# Mutating a nanobody against a DUF721 domain-containing protein

Our target is a DUF721 domain-containing protein: MMKRKDNQLSLGDAIKHMISDLGMEDKILSVQIEEIFVEMMGAYIMKYVESISVQKQVLFIRINSPELRNELQYGKSKIIAHINEEIGKEYLKDVKFN

We start from this nanobody: EVQLLESGGGEVQPGGSLRLSCAASGSDFSNYLMSWYRQAPGKQREWVSTIYPLGTKMYAESVKGRFTISRDNAKNTLYLQMSSLRAEDTAVYYCARLNPYNTDSPDSVDYWGQGTLVTVKP

Structure prediction before any mutation:
Amino acid sequence: MMKRKDNQLSLGDAIKHMISDLGMEDKILSVQIEEIFVEMMGAYIMKYVESISVQKQVLFIRINSPELRNELQYGKSKIIAHINEEIGKEYLKDVKFN
Amino acid sequence: EVQLLESGGGEVQPGGSLRLSCAASGSDFSNYLMSWYRQAPGKQREWVSTIYPLGTKMYAESVKGRFTISRDNAKNTLYLQMSSLRAEDTAVYYCARLNPYNTDSPDSVDYWGQGTLVTVKP
């Protein structure tokens, strides 16, 4: 239920307000971040990725290649910057490769 | 700005070898993924190989075991050592600089070289 007389909210705007009010934004952003990461890495790197998760604005990536893990750690700041640019806000604070 | 200049192409017999070079201008060569692509007449440009800043290497299945990518960061130069060449390796070979980290999509290329022709005569 809309709580006040904003009067002119579109259905899209109402859905955005509901998502924000219910704390769903973090879940939606987590899905977006995972999708952006998969697209960013491409098919070859994804063969070595065992898991992807987002918790508390940190992206956790488990990679079963020590060489690729080192390479991605080397490029960590570029990865963070790209993902935040794609989602349109400074949300992701860190990426950890295990 | 970045300019990429390939060299080393030419004609070779089947089973032969060639070494391609790519001279890169710019002060930041060592921090970028570098790739080789190739384009045969009438075909789409296809990925051949990528090398990461720390030296990790990746190859398309069609060239694995026959081609070796390498880089010399002090000379800002990318190399492709090709051996056991086949007729299907005939193509224009392009040097490419990548950003972001996708290794197998031309959409990730910021800069292309002009290309160098490799012809494997039957």
């Amino acid at each position: 239920m809309m709580k006040r007389k904003d009067n002119q909210l579109s259905l899209g705007d109402a859905i955005k307000h509901m998502i924000s009010d219910l704390g769903m934004e973090d879940k939606i952003l987590s899905v977006q971040i995972e999708e952006i990461f998969v697209e960013m890495m491409g098919a070859y790197i994804m063969k070595y990725v065992e898991s992807i998760s987002v918790q508390k604005q940190v992206l956790f990536i488990r990679i079963n290649s020590p060489e690729l893990r080192n390479e991605l750690q080397y490029g960590k700041s570029k990865i963070i910057a790209h993902i935040n640019e794609e989602i349109g806000k400074e949300y992701l604070k860190d990426v950890k490769f295990n | 700005e970045v300019q990429l200049l390939e060299s080393g192409g030419g004609e070779v017999q089947p089973g032969g070898s060639l070494r391609l070079s790519c001279a890169a201008s710019g002060s930041d060569f060592s921090n970028y993924l570098m790739s080789w692509y190739r384009q045969a007449p009438g075909k789409q440009r296809e990925w051949v190989s990528t090398i990461y800043p720390l030296g990790t290497k990746m190859y398309a299945e069609s060239v694995k075991g026959r081609f070796t990518i390498s880089r010399d960061n002090a000379k800002n130069t990318l190399y492709l050592q090709m051996s056991s060449l086949r007729a299907e390796d005939t193509a224009v070979y392009y040097c490419a600089r990548l950003n972001p980290y996708n290794t197998d999509s031309p959409d990730s290329v910021d800069y292309w070289g002009q290309g160098t022709l490799v012809t494997v005569k039957p």

Every structure and binding change here comes from a computational model, and none is measured.

## Tyr101→Glu + Thr103→Ile

Our first mutant, Tyr101→Glu + Thr103→Ile, is predicted to bind far more loosely than the parent sequence. In the binder's CDR3 loop, Tyr101 rests against target Met41, Leu72, Gly75, Lys78 and Ile79, while Thr103 only grazes the surface. The mutant cannot be placed reliably. A charge probably suits that largely greasy patch poorly, though we cannot separate the two mutations.

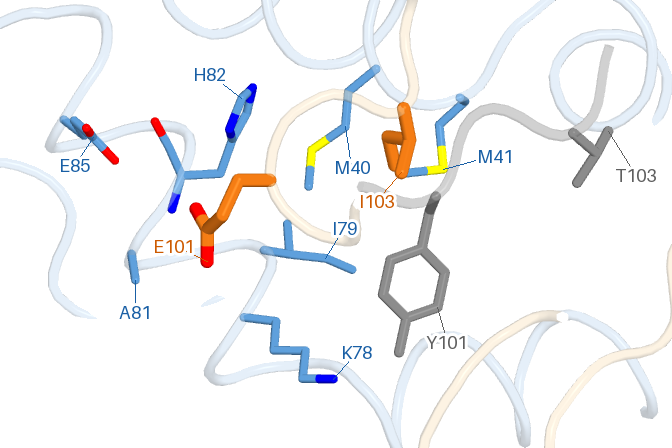
Tyr101→Glu + Thr103→Ile is overlaid on the parent's pose near target Met41, Lys78 and Ile79, with old side chains gray, new ones orange and target residues blue. Here and below, any dashes link polar atoms that lie close in one sampled model; the text follows the consensus of the predictions, so the two can differ.

## Tyr52→Leu

With Tyr52→Leu in CDR2, the binder is predicted to underperform the parent sequence. The tyrosine lies against target Ile45, Leu68 and Glu71, and with leucine the model finds no convincing arrangement. Perhaps this starting interface cannot spare the ring's broad surface.

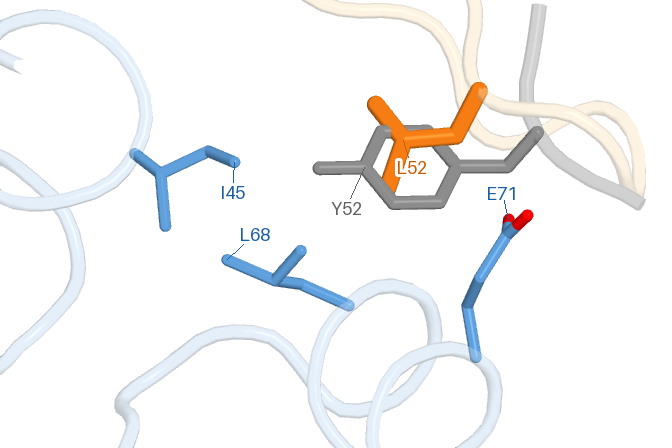
Tyr52→Leu appears beside target Ile45, Leu68 and Glu71.

## Gly55→Tyr + Tyr101→Gln

We evaluate Gly55→Tyr + Tyr101→Gln, and the prediction is strongly unfavorable. In CDR2, Gly55 makes a backbone hydrogen bond to target Glu71. We have no dependable mutant structure to compare, but a bulky ring might distort that loop, and glutamine removes the aromatic surface at binder position 101. Either could be responsible.

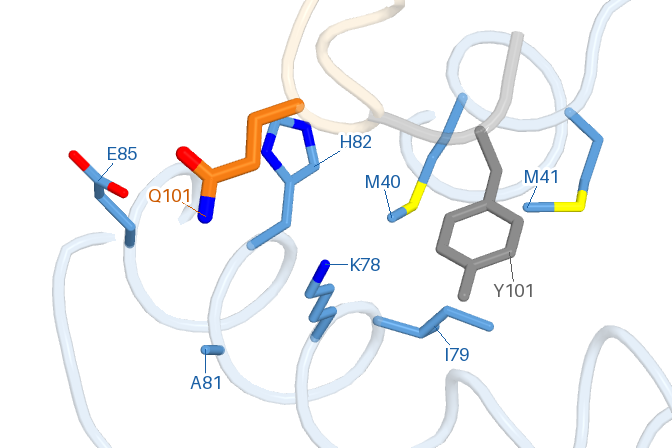
Tyr101→Gln is overlaid on the parent's pose near target Met41, Lys78 and Ile79.

## Tyr52→Phe

Judged against the parent sequence, the Tyr52→Phe mutant's predicted hold is far firmer. The ring still meets target Ile45, Leu68 and Glu71. Over in CDR3, Pro100 gains contact with target His82, and Asp104 with target Ala43.

Notice that only a hydroxyl has gone. It may have been costly to bury beside those nonpolar side chains, although the unchanged local partners do not explain so large a gain. This becomes the parent sequence.

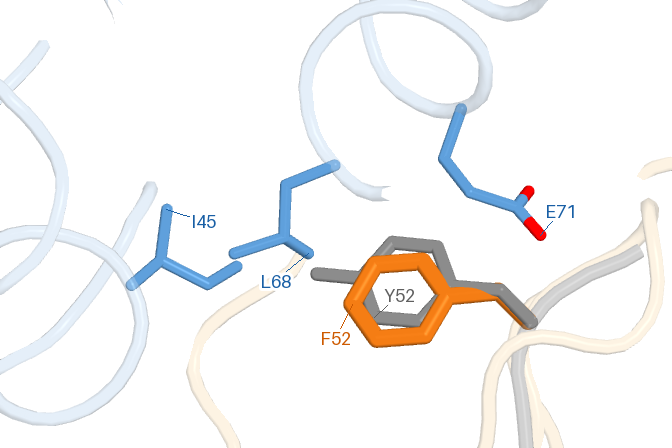
Tyr52→Phe is shown with target Ile45, Leu68 and Glu71.

## Asn31→Glu + Thr103→Ile

The Asn31→Glu + Thr103→Ile mutations boost predicted affinity. In CDR1, position 31 trades a hydrogen bond to target Tyr74 for a backbone hydrogen bond to target Lys78, with no salt bridge evident. Binder Ile103 now settles against target Tyr44, which threonine only brushed, and binder Asp104 joins it there.

A nonpolar side chain plausibly suits that ring, but neither mutation is tested alone. We carry both forward.

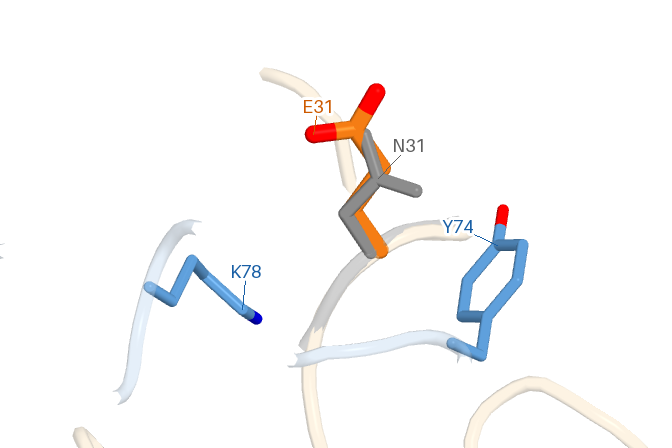
Asn31→Glu appears with target Tyr74 and Lys78.

## Pro53→Asp

Pro53→Asp yields a binder expected to grip less firmly than the parent sequence. This CDR2 position keeps its contact with target Tyr74, and adds a salt bridge to target Lys78 and a backbone hydrogen bond to target Glu71. But it also brings a negative charge close to that same glutamate. Repulsion, or the loss of proline's rigidity, may outweigh the new bonds.

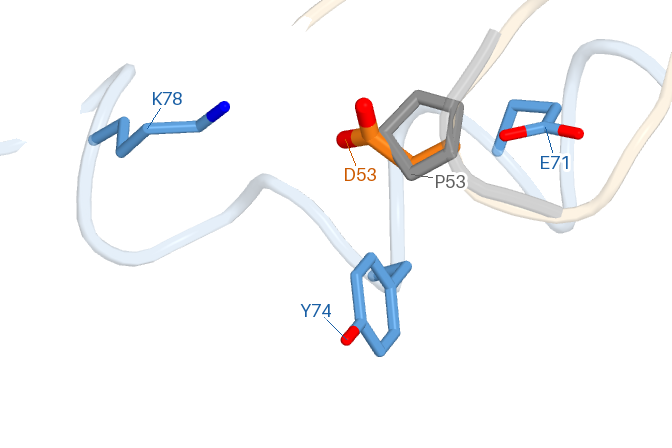
Pro53→Asp is drawn among target Glu71, Tyr74 and Lys78.

## Leu54→Tyr

For Leu54→Tyr, the prediction is a looser binder than the parent sequence. The CDR2 leucine sits against Asn70, Glu71 and Tyr74 on a target helix. Tyrosine keeps the backbone hydrogen bond to Glu71 but loses Asn70, and binder Pro53 comes away from target Tyr74. Despite some new contacts elsewhere, the larger ring seems to fit this helix less well.

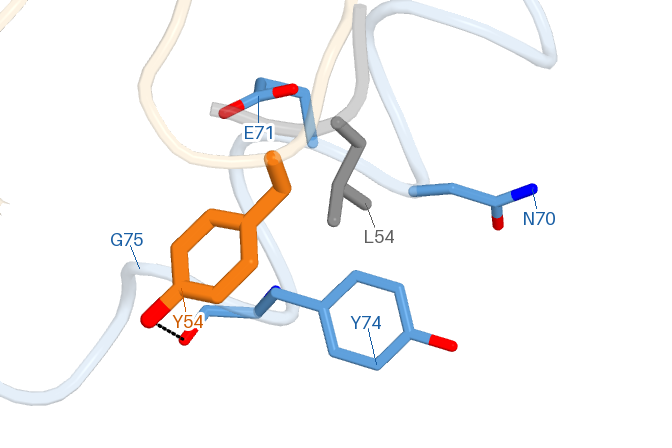
Leu54→Tyr is shown beside target Asn70, Glu71 and Tyr74.

## Met58→Tyr + Pro100→Thr

With Met58→Tyr + Pro100→Thr in place, the binder is predicted to outbind the parent sequence. In CDR2, methionine touches target Tyr48, whereas tyrosine spans target Tyr44, Ile45 and Tyr48. In CDR3, threonine gives up most of proline's contact with target Met40 and His82, but binder Tyr101 and Asn102 gain backbone-to-backbone hydrogen bonds with target Met40 and Met41, respectively.

Broader aromatic packing, a more adaptable loop, or both may offset the losses, which include binder Glu31's bond to target Lys78. Both mutations join the parent sequence.

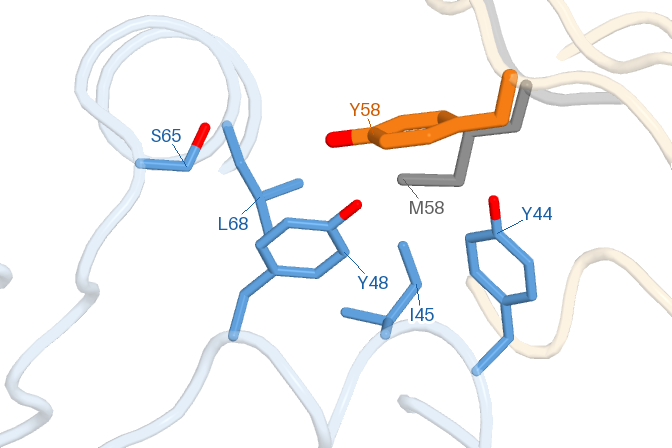
Met58→Tyr appears with target Tyr44, Ile45 and Tyr48.

## Phe52→Arg + Asn102→Met

When we assess Phe52→Arg + Asn102→Met, the computed effect on binding is very unfavorable. Arginine loses phenylalanine's contact with target Leu68. In CDR3, Asn102 bonds to the backbone of target Met40 and Met41 and rests on Gly42, but methionine merely skims that stretch. A charge beside nonpolar residues is a plausible culprit, though both mutations may contribute.

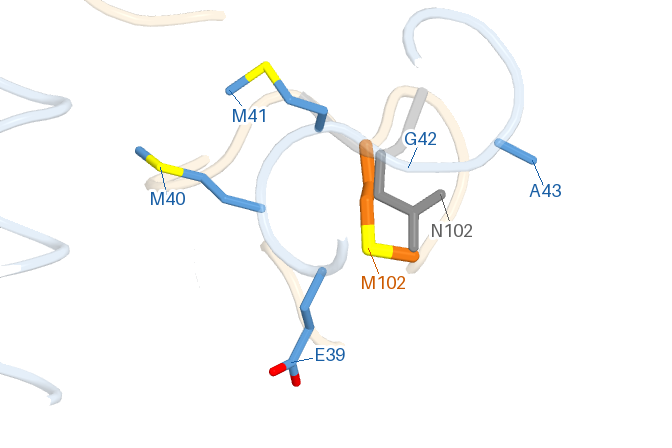
Asn102→Met is drawn beside target Glu39 through Ala43.

## Asn99→Tyr + Asn102→Gly

Against the parent sequence, the modelled hold of Asn99→Tyr + Asn102→Gly is neither clearly firmer nor looser. CDR3 position 99 makes no lasting target contact with either side chain. Glycine at 102 loses the backbone bonds to target Met40 and Met41, which suggests they are dispensable here. We keep the parent sequence.

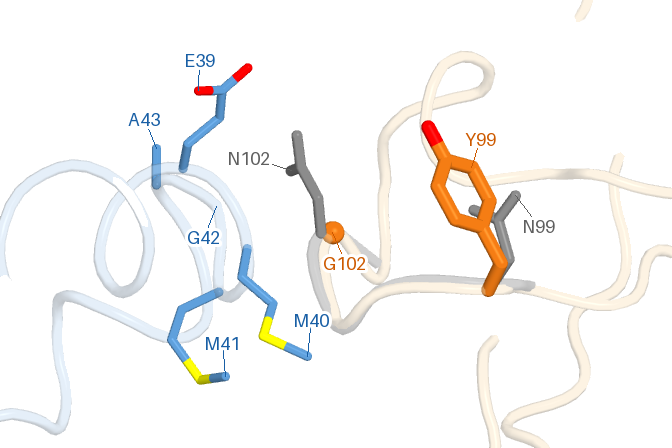
Asn99→Tyr + Asn102→Gly is shown with target Glu39 through Ala43.

## Thr100→Asn + Asn102→Gly

The Thr100→Asn + Asn102→Gly mutations leave predicted affinity about the same. Glycine again gives up the backbone bonds, while binder Asn100 lies closer against target Met40 than threonine does. Compensation is possible, but two neutral mutants suggest that the binder can manage without Asn102. Neither mutation is kept.

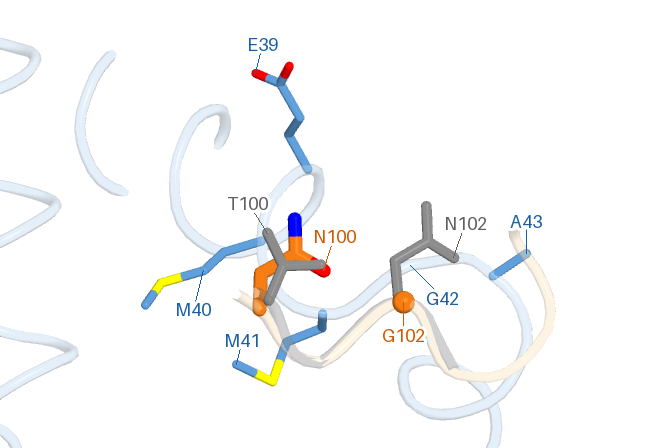
Thr100→Asn + Asn102→Gly appears beside target Glu39 through Ala43.

## Tyr32→Ala

Tyr32→Ala gives a binder expected to grip about as firmly as the parent sequence. This CDR1 tyrosine only brushes target Lys78, and alanine makes no persistent contact. A ring at the fringe apparently adds little, and the parent sequence stands.

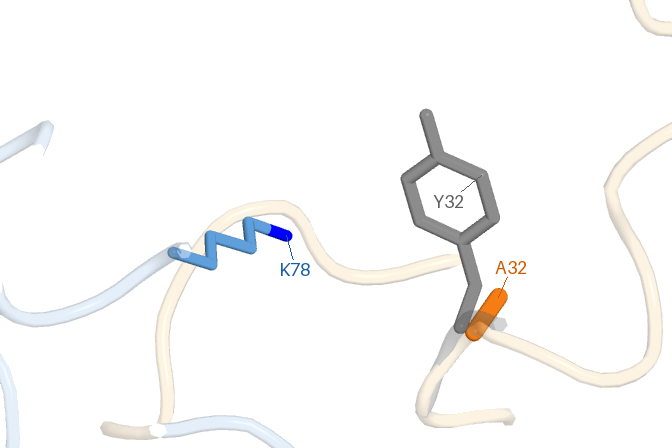
Tyr32→Ala is drawn with target Lys78.

## Phe52→Leu

Phe52→Leu is predicted to be roughly on par with the parent sequence. Leucine keeps contact with target Glu71 but loses Ile45 and Leu68, so the contacts do not explain the tolerance. Remember that leucine here hurts the starting design. Perhaps the mutations adopted since then support the interface enough to permit a smaller nonpolar residue. We retain phenylalanine.

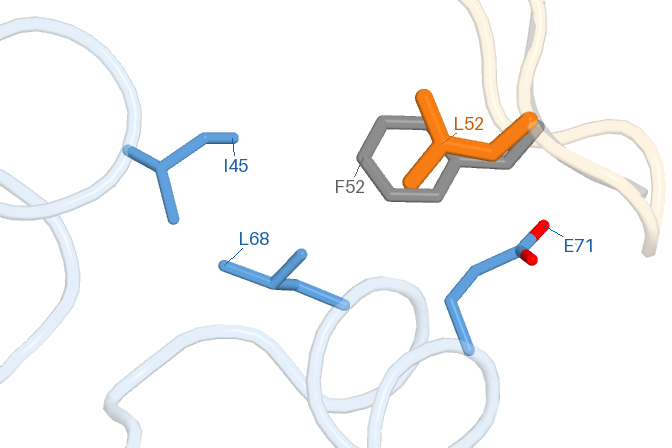
Phe52→Leu is shown with target Ile45, Leu68 and Glu71.

## Leu54→Lys + Tyr101→Ser

With Leu54→Lys + Tyr101→Ser, predicted binding falls short of the parent sequence. Lysine preserves leucine's contacts with target Asn70, Glu71 and Tyr74. Serine keeps the backbone bond to target Met40 but cannot reach target Leu72 or Ile79. That lost packing is the more visible explanation, although lysine may carry its own cost.

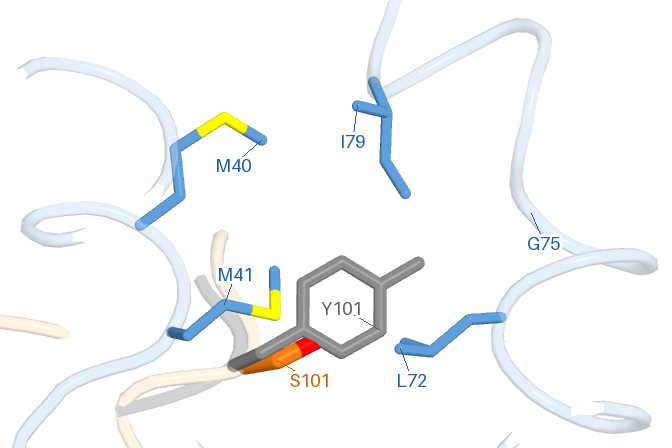
Tyr101→Ser appears among target Met40, Met41, Leu72 and Ile79.

## Phe52→His + Ile103→Val

For Phe52→His + Ile103→Val, the predicted effect on binding is strongly unfavorable. Histidine hydrogen-bonds to the backbone of target Glu71 but leaves Ile45 and Leu68. Valine keeps target Tyr44 and also loses Ile45. Meanwhile, binder Leu54 and Gly55 lose their backbone bonds to target Glu71.

Since leucine at binder position 52 sheds the same packing harmlessly, we might suspect that polar histidine unsettles CDR2, but valine's share remains unknown.

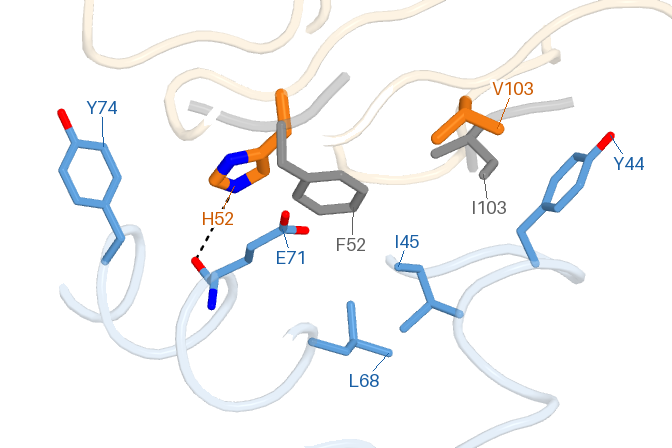
Phe52→His + Ile103→Val is drawn with target Tyr44, Ile45, Leu68 and Glu71.

## Tyr101→Val

Compared with the parent sequence, the Tyr101→Val mutant's computed hold is looser. Valine retains the backbone bond to target Met40 and still touches Met41, but loses packing against target Met40, Leu72 and Ile79. Binder Asn102 also loses its backbone bond to target Met41. This single mutation suggests that being nonpolar is not enough, and that the side chain needs reach.

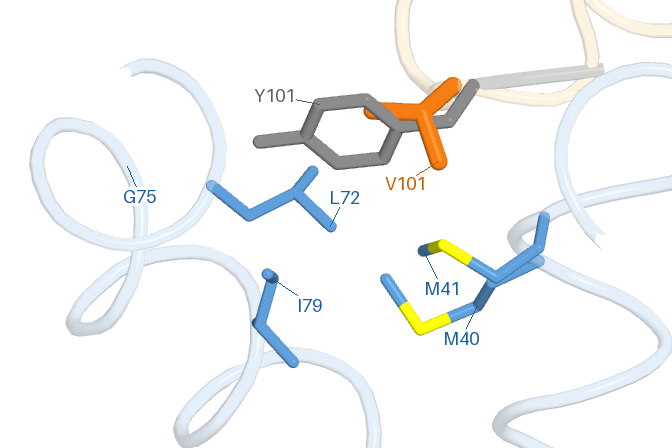
Tyr101→Val is shown among target Met40, Met41, Leu72 and Ile79.

## Asn31→Glu + Tyr52→Phe + Met58→Tyr + Pro100→Thr + Thr103→Ile

Our best design carries these five mutations, has a confidently modelled interface, and is predicted to bind far better than the start.

Here is its sequence: EVQLLESGGGEVQPGGSLRLSCAASGSDFSEYLMSWYRQAPGKQREWVSTIFPLGTKYYAESVKGRFTISRDNAKNTLYLQMSSLRAEDTAVYYCARLNTYNIDSPDSVDYWGQGTLVTVKP

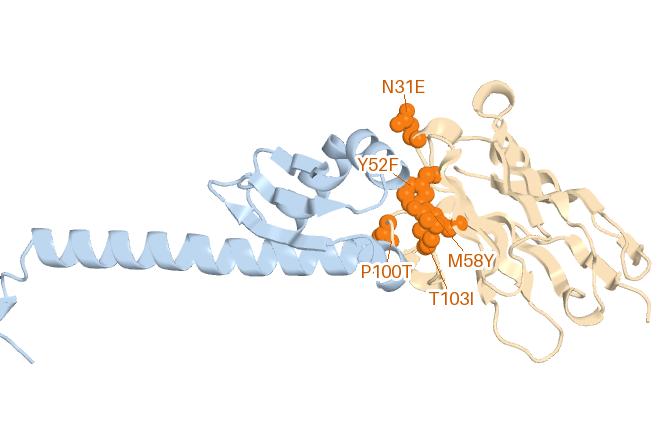
The whole complex shows the target in pale blue and the binder in pale orange, with side chains that differ from the start as orange spheres.

So what does this target want? The predictions favor nonpolar and aromatic side chains covering its helices. On the binder, that means a large ring at 101 reaching target Met41, Leu72 and Ile79, and phenylalanine at 52 against target Ile45 and Leu68. Binder Tyr58 and Ile103 cover target Tyr44 and Ile45, though each is supported only as part of a pair. The models also favor keeping binder Pro53 through Thr56, which lie against target Tyr74 and hydrogen-bond to Glu71.

Binder positions 32, 99, 100 and 102 look more forgiving, at least for some substitutions. The predictions argue against aspartate at 53, tyrosine at 54 and smaller side chains at 101, and, on the evidence of paired mutations, against arginine or histidine at 52.